A lysine near the C-terminus of the target, an enoyl-CoA hydratase/isomerase family protein from Planctomycetia, marked one side of the site modelled for a 121-residue nanobody. The structures and binding effects described here all came from prediction, not from measurement.

Target sequence: MKNIIEVRKDVPSGTIVINNPASSNALTAFGLVQLREALDDLHQEKNVRAVILTGSQHIFCSGTDLKQLQSSLDSEQMLSEHQDTELLAELLMAMLRFPKPIIAALNGPAIGSGLALALAADFIIATETATLQCPEIHRGLVPGLTLGLLDFRMGGSIAARFGLLGAAMTPTEGKQLGLVHDIVDEELVWARAHQLAVDLAHGSAQAQQMCKRLLNETIAERLETTLTLGAAMVAASRTTSHATEGINAYLEKRSPEWD

Starting nanobody: QVQLQESGGGLVQAGGSLRLSCAASRSINGFDDLNWYRQPPGMQRELVATIDIVDFTFYADSVKGRFTISRDRARNTVYLQMNSLKPEDTGVYYCNAEGGPSILSGYKDYWGQGTQVTVSS

A model of the two together, with the target as the first chain:
């Protein structure tokens, strides 16, 4: 197994790069563990004042590998899929509770659970190609973790458009709705995120930790319960005949037949 | 508005190769699907190949193993490498960029003007 998480330390930023280009930066259980370890590493670096999360090349994160998920459903390996969903829920919670600001630098599309990673960050800097997409409903799946974070960041009306309609959001739309902090040219996305880290470094780290706790833990008293339920709903949705049909239809580039 | 322009078509002998290109006037990297369709003479337009937003590829059975779809994200260009061409591959080839409904706007579906491919025996 290759490491798919790279860490770079350019004080005052520490950068975590999802580098799994063969799968379009899809999340794996190994990658989730490495991502958590990278957060812990950057926490211990006192001169790192903000964490930048980004993808390699032209995609931020494609989420779950549907080809691999299709194989799991056929082989009855459903317990490992439950555990992977729980690992992601734990990571998202760790990001929301992380004592330093996290900046998602969307170098390209953020899809499914990749969108959940972006939503767990405190700031989003995006290139114009960074479509935010939650396509699970078209796959017979439930975006259980992503949906809770969408509601937290943007409210239930917008969350319904993602979860029930399977809508996408352009970075321009995300900025209009207050989710995306800034939009820059693709080659500048890391540099802009780093500049934000420099700006954050002018403030008190302790005060910023307290503010982030107030924002996320006071308002988000139900988030842990919501993410736990969301993980269970993701796992349950994967056991249905609609999930089997939806995944197959996507991989075959045909319309699903929900009967 | 996105404008798509195909190029690289032409006349080729059976067994030969062509590479089609589709240049976009604006970024197409965020679209759900980038497709090549073809319309054989007197027939309906049919899907040939797809590359999606996360670079997953799909090929019609009739071209599998002979055609390769690819993209250059920096140049906003989609390619179709067509090898081992047969007379049955003759038709007008269309580039298509397709996106589902967005949070604030509707469905997006853009087509090029097409490029003729003719495969002689």
């Amino acid at each position: 197994m290759k490491n798919i998480i790279e860490v770079r330390k350019d004080v005052p930023s520490g950068t975590i790069v999802i580098n799994n280009p063969a799968s379009s930066n899809a999340l794996t259980a190994f990658g989730l563990v490495q991502l958590r370890e990278a957060l812990d590493d950057l926490h211990q670096e006192k001169n790192v004042r903000a964490v930048i999360l980004t993808g390699s090349q032209h995609i931020f994160c494609s989420g779950t590998d549907l080809k691999q998920l299709q194989s799991s459903l056929d082989s009855e390996q459903m317990l490992s899929e439950h555990q992977d969903t729980e690992l992601l829920a734990e990571l998202l919670m760790a990001m929301l509770r992380f004592p330093k600001p996290i900046i998602a630098a969307l170098n390209g599309p953020a899809i499914g659970s990749g969108l959940a990673l972006a939503l767990a960050a405190d700031f989003i800097i995006a290139t114009e190609t960074a479509t935010l997409q939650c396509p699970e409903i078209h796959r017979g799946l439930v975006p259980g973790l992503t949906l809770g974070l969408l509601d937290f960041r943007m409210g239930g009306s917008i969350a319904a458009r993602f979860g029930l309609l399977g809508a996408a959001m352009t970075p321009t739309e995300g900025k209009q709705l207050g989710l995306v902090h800034d939009i820059v040219d693709e080659e500048l996305v890391w540099a802009r995120a780093h500049q934000l880290a420099v700006d954050l470094a002018h403030g008190s780290a302790q005060a910023q930790q307290m503010c982030k706790r107030l924002l996320n833990e006071t308002i988000a008293e139900r988030l842990e319960t919501t993410l736990t339920l969301g993980a269970a709903m993701v796992a349950a949705s994967r056991t249905t005949s609609h999930a089997t049909e939806g995944i197959n239809a996507y991989l075959e580039k045909r319309s699903p037949e929900w009967d | 508005q996105v404008q798509l322009q195909e190029s690289g078509g032409g006349l080729v002998q059976a067994g030969g190769s062509l590479r089609l290109s589709c240049a976009a006037s604006r970024s197409i990297n965020g679209f759900d699907d980038l497709n090549w369709y073809r319309q054989p003479p007197g027939m309906q337009r049919e899907l040939v190949a797809t590359i999606d937003i996360v670079d997953f590829t799909f090929y019609a059975d009739s071209v599998k193993g002979r055609f390769t779809i690819s993209r250059d994200r920096a140049r906003n260009t989609v390619y179709l490498q067509m090898n081992s061409l047969k007379p049955e591959d003759t038709g007008v080839y269309y580039c298509n960029a397709e996106g589902g409904p967005s949070i604030l706007s509707g469905y997006k579906d853009y087509w090029g003007q097409g490029t003729q491919v003719t495969v002689s025996s």

Residues were numbered sequentially along each chain, without an antibody scheme. The target's lysine, K253, formed a salt bridge with D33 of the binder's CDR1. CDR2 reached from the target's Y250–K253 stretch to its P109 and I111, while CDR3 lay along R161, F162, A168, M169 and E173. Each candidate carried one swap in the binder and was compared with the baseline, the best design up to that point.

The first candidate, F58Y, altered a CDR2 phenylalanine that rested on the target's E252 and K253. It was predicted to be as effective a binder as the baseline and was not kept. Tyrosine met the same residues, its hydroxyl apparently adding little.

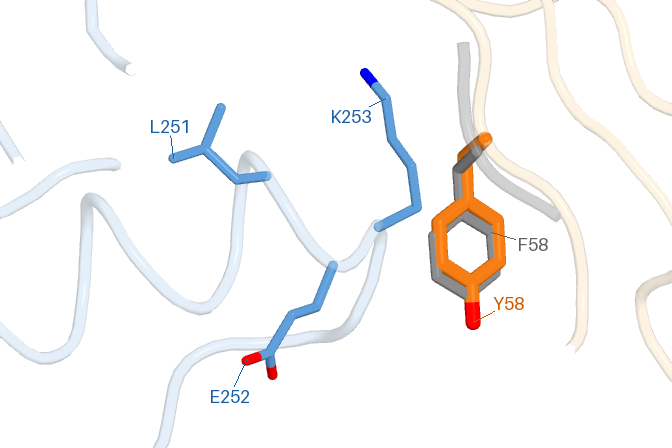
The F58Y swap beside L251, E252 and K253, with the old side chain in gray, the new one in orange and target residues in blue. The close-ups each come from a single predicted structure, whose polar contacts are dashed; the description keeps to bonds found in a majority of the models.

L104G removed a CDR3 side chain that lay against the target's E173. With this swap the modelled nanobody bound as before, and the baseline stood. Glycine made no lasting contact, and the hydrogen bonds from the binder's G30 and D32 disappeared while CDR2 gained packing. The leucine had probably contributed little.

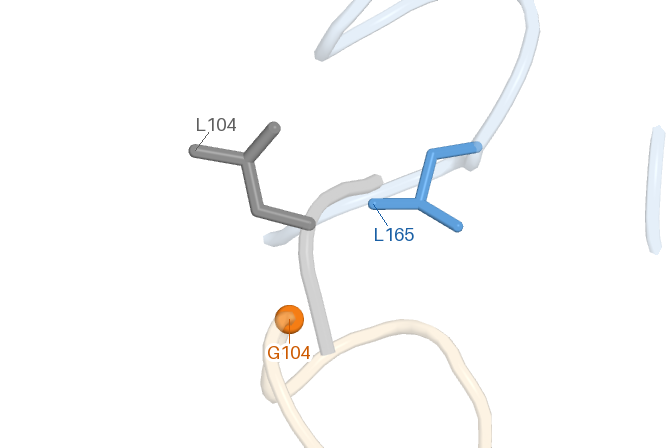
L104G near the target's L165, with the old binder superimposed on the new pose.

F56L replaced a CDR2 ring that touched the target's Y250 and L251. Its predicted effect was to make binding neither stronger nor weaker, and it was set aside. Leucine retained those neighbors and reached K253, suggesting that an aliphatic group could cover this surface.

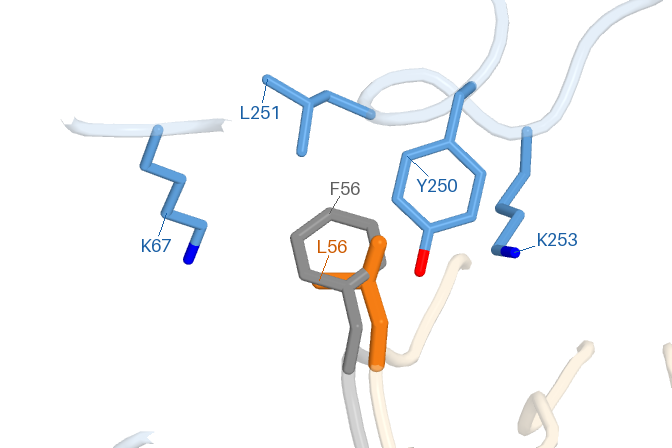
F56L among the target's K67, Y250, L251 and K253.

D52P changed the CDR2 aspartate that hydrogen-bonded to the target's Y250. Binding was expected to weaken on its introduction, so aspartate stayed. The complex could not be modelled reliably, but proline lacks a hydrogen-bonding side chain and restricts the backbone, either of which might have mattered.

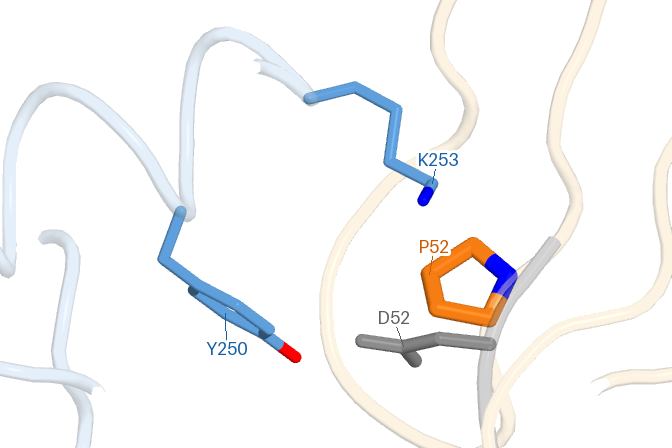
D52P with the target's Y250 and K253.

I53L reshaped a CDR2 side chain nestled against the target's P109, I111 and T131. In the model it left complex formation essentially unaffected and was not adopted. Leucine touched the same residues, although a few contacts elsewhere lapsed, so this largely nonpolar patch seemed tolerant of different branching.

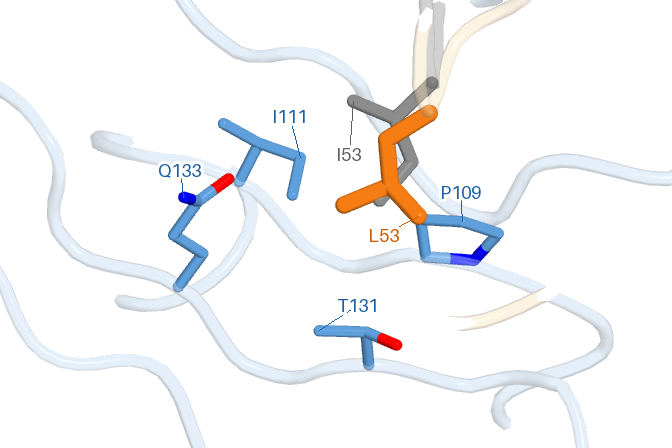
I53L facing the target's P109, I111, T131 and Q133.

L104Y put an aromatic residue in place of the CDR3 leucine beside the target's E173. The computed outcome was positive for binding, and this candidate became the baseline. Tyrosine still lay on E173, and no new contact explained the gain. Its broad, polar-tipped ring may have suited this charged surface better than either leucine or glycine.

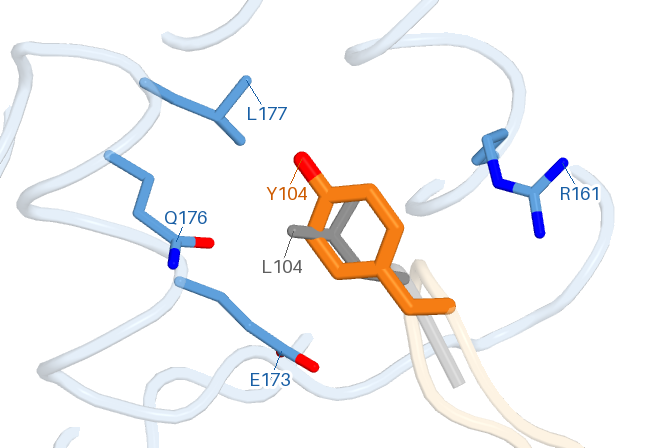
L104Y alongside the target's R161, E173, Q176 and L177.

I53V shortened the CDR2 isoleucine, which now touched the target's P109 and T131. The variant was predicted to bind as effectively as the baseline, which was retained. Valine held P109 but lost T131, again implying that the exact hydrophobic shape was not critical.

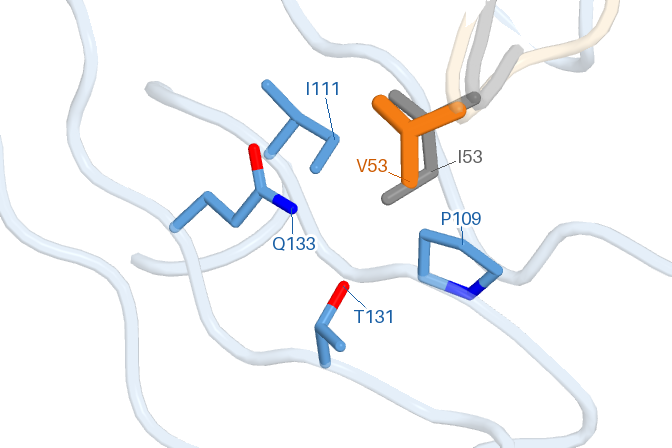
I53V next to the target's P109, I111, T131 and Q133.

P101G exchanged a CDR3 proline whose backbone hydrogen-bonded to that of the target's A168. The modelled nanobody bound about as readily as before, and the swap was dropped. Glycine lost that bond and only grazed T170, so neither the bond nor the proline's rigidity appeared essential.

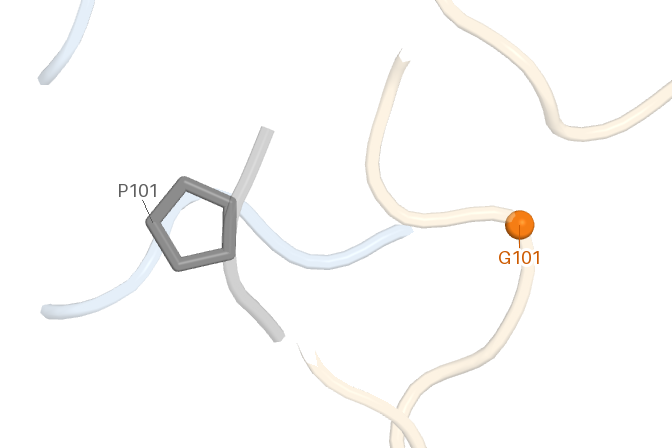
P101G, with the old binder superimposed on the new pose and no target residue near enough to draw.

D52Q neutralized and lengthened the CDR2 aspartate, which in this baseline both hydrogen-bonded to the target's Y250 and formed a salt bridge with K253. Binding was predicted to get weaker, and the baseline was unchanged. Glutamine preserved the bond to Y250 and packed against it, but the salt bridge vanished and nearby contacts shifted. Hydrogen bonding alone apparently could not replace a short, charged side chain.

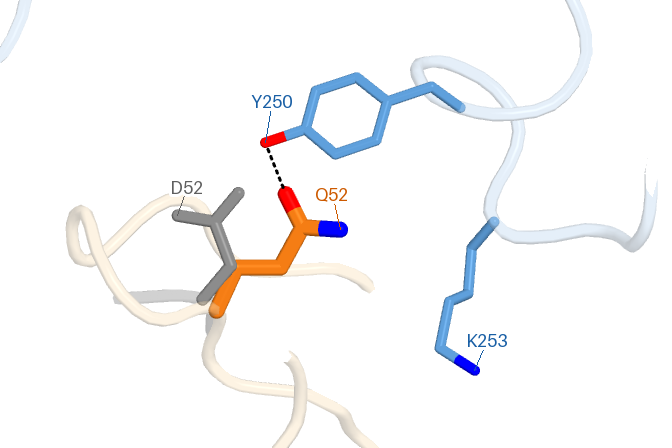
D52Q near the target's Y250 and K253.

S102A took the hydroxyl from a CDR3 serine that had hydrogen-bonded to the target's E173 at the start and now lightly brushed A167, A168 and E173. Binding was expected to weaken with this swap, so serine remained. Alanine no longer reached E173, and the binder's I103 lost its backbone bond to A168 and its packing on M169, while D32 lost its bond to Q133. The hydroxyl may have helped position the loop.

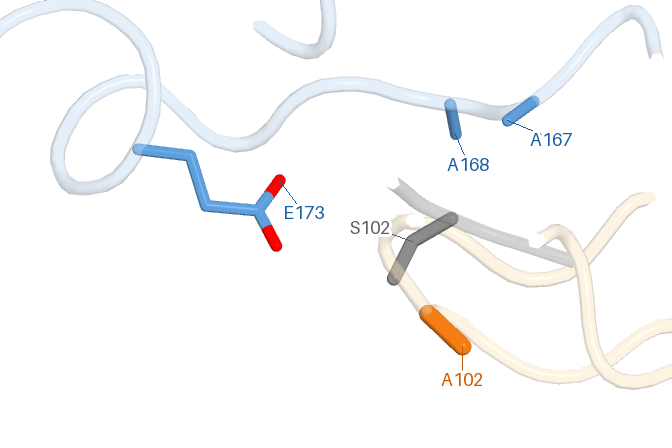
S102A by the target's A167, A168 and E173.

D52W placed a bulky ring where the CDR2 aspartate engaged the target's Y250 and K253. It was predicted to disfavor complex formation strongly and was discarded. No trustworthy arrangement of the complex emerged. Like proline and glutamine, tryptophan removed the charge, and its size plausibly added crowding.

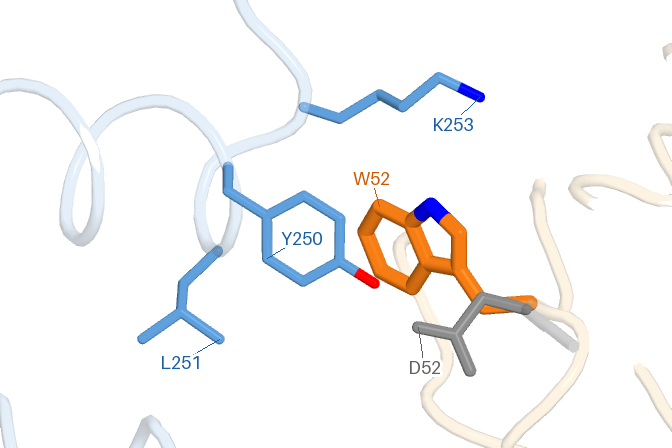
D52W with the target's Y250, L251 and K253.

T50V substituted a methyl for the hydroxyl of a CDR2 threonine lying against the target's K253. The computed result favored binding, and the swap joined L104Y in the baseline. Valine kept that contact, while the binder's D52 gained packing on K253 and I103 regained it on R161. A nonpolar group probably matched the lysine's hydrocarbon stem better.

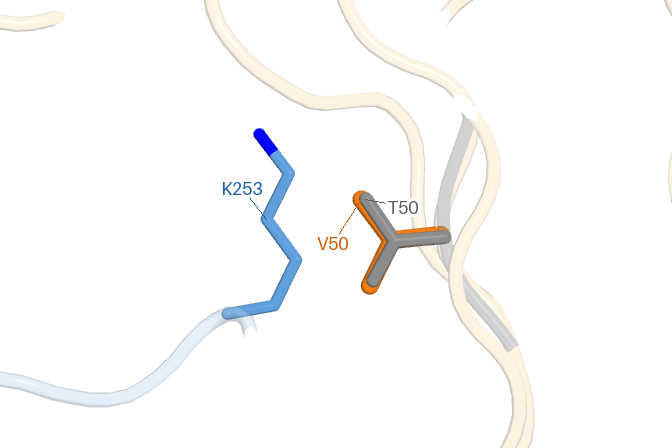
T50V against the target's K253.

F56L was then tested on this baseline, where the CDR2 phenylalanine touched the target's Y250, L251 and K253. This time it was predicted to be a weaker binder, and phenylalanine was kept. Leucine met the same residues and, as before, the binder's I53 lost T131 while V54 gained packing on S24. The contacts did not explain the differing outcomes, though the ring's value may have depended on its surroundings.

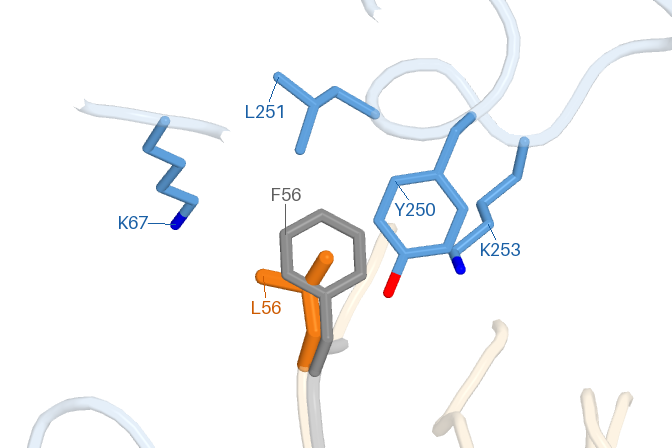
F56L in the T50V and L104Y background, with the target's K67, Y250, L251 and K253.

G100M added a side chain to a CDR3 position that had no persistent contact with the target. The modelled nanobody now bound far more readily, making this the new baseline. Methionine packed against the target's L165 and A167 and formed a backbone-to-backbone hydrogen bond with A168, although the binder's N29 and I53 lost some packing. It probably covered unused hydrophobic surface and steadied the loop.

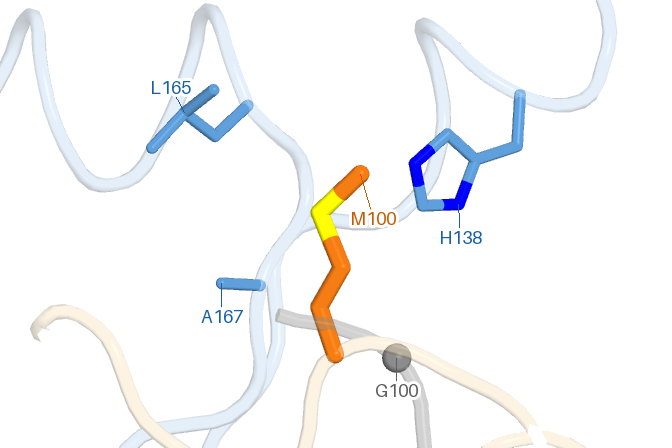
G100M beside the target's H138, L165 and A167.

G30L enlarged a CDR1 glycine that skimmed the target's T131 and A168. Binding was predicted to get much weaker, and the swap was rejected. Leucine packed on T131 and T170, but the binder's Y104 lost contact with R161. A large hydrophobic group may have fitted poorly between these polar threonines, or the loop may have needed glycine's backbone freedom.

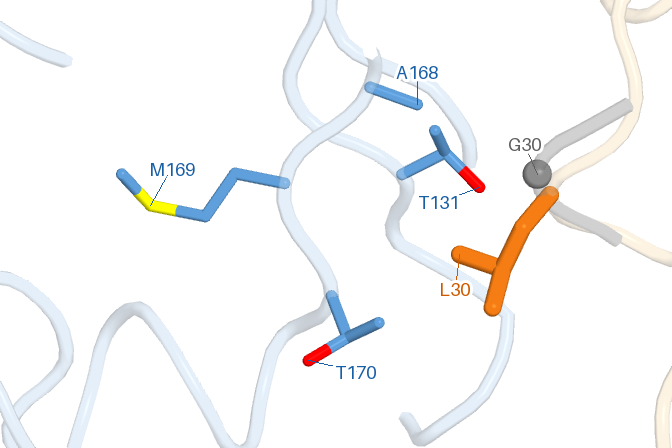
G30L among the target's T131, A168, M169 and T170.

The best design overall combined T50V, G100M and L104Y. It was predicted to bind far better than the starting nanobody, with a confidently modelled interface.

Final nanobody: QVQLQESGGGLVQAGGSLRLSCAASRSINGFDDLNWYRQPPGMQRELVAVIDIVDFTFYADSVKGRFTISRDRARNTVYLQMNSLKPEDTGVYYCNAEGMPSIYSGYKDYWGQGTQVTVSS

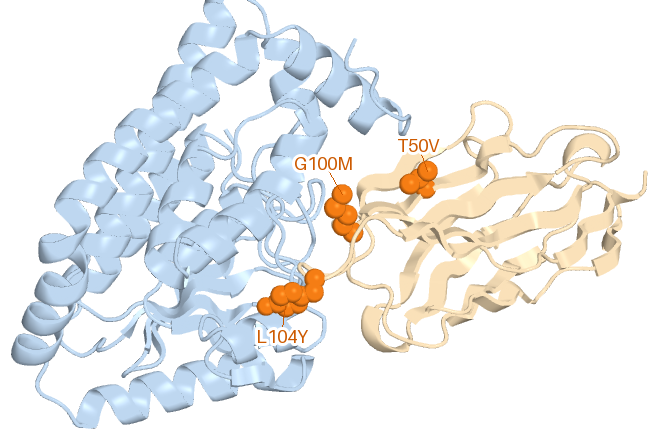
The whole final complex, with the target in pale blue, the binder in pale orange and the side chains that differ from the start as orange spheres.

Taken together, the predictions favored a binder that met the target's K253 with both charge and nonpolar packing: aspartate at 52, also bonded to Y250, and valine at 50, accompanied by the untested D33 salt bridge. Phenylalanine was the safer choice at 56, while either phenylalanine or tyrosine served at 58, and isoleucine, leucine or valine at 53. In CDR3 they favored methionine at 100 against the target's L165 and A167, a small hydroxyl-bearing residue at 102 near E173, and tyrosine at 104 over R161 and E173. These flanked I103, which was never varied and lay on the target's F162 and M169. The changes to avoid, by the same predictions, were replacing the acid at 52, especially with a bulky residue, removing the hydroxyl at 102, and putting a large hydrophobic side chain in place of the glycine at 30.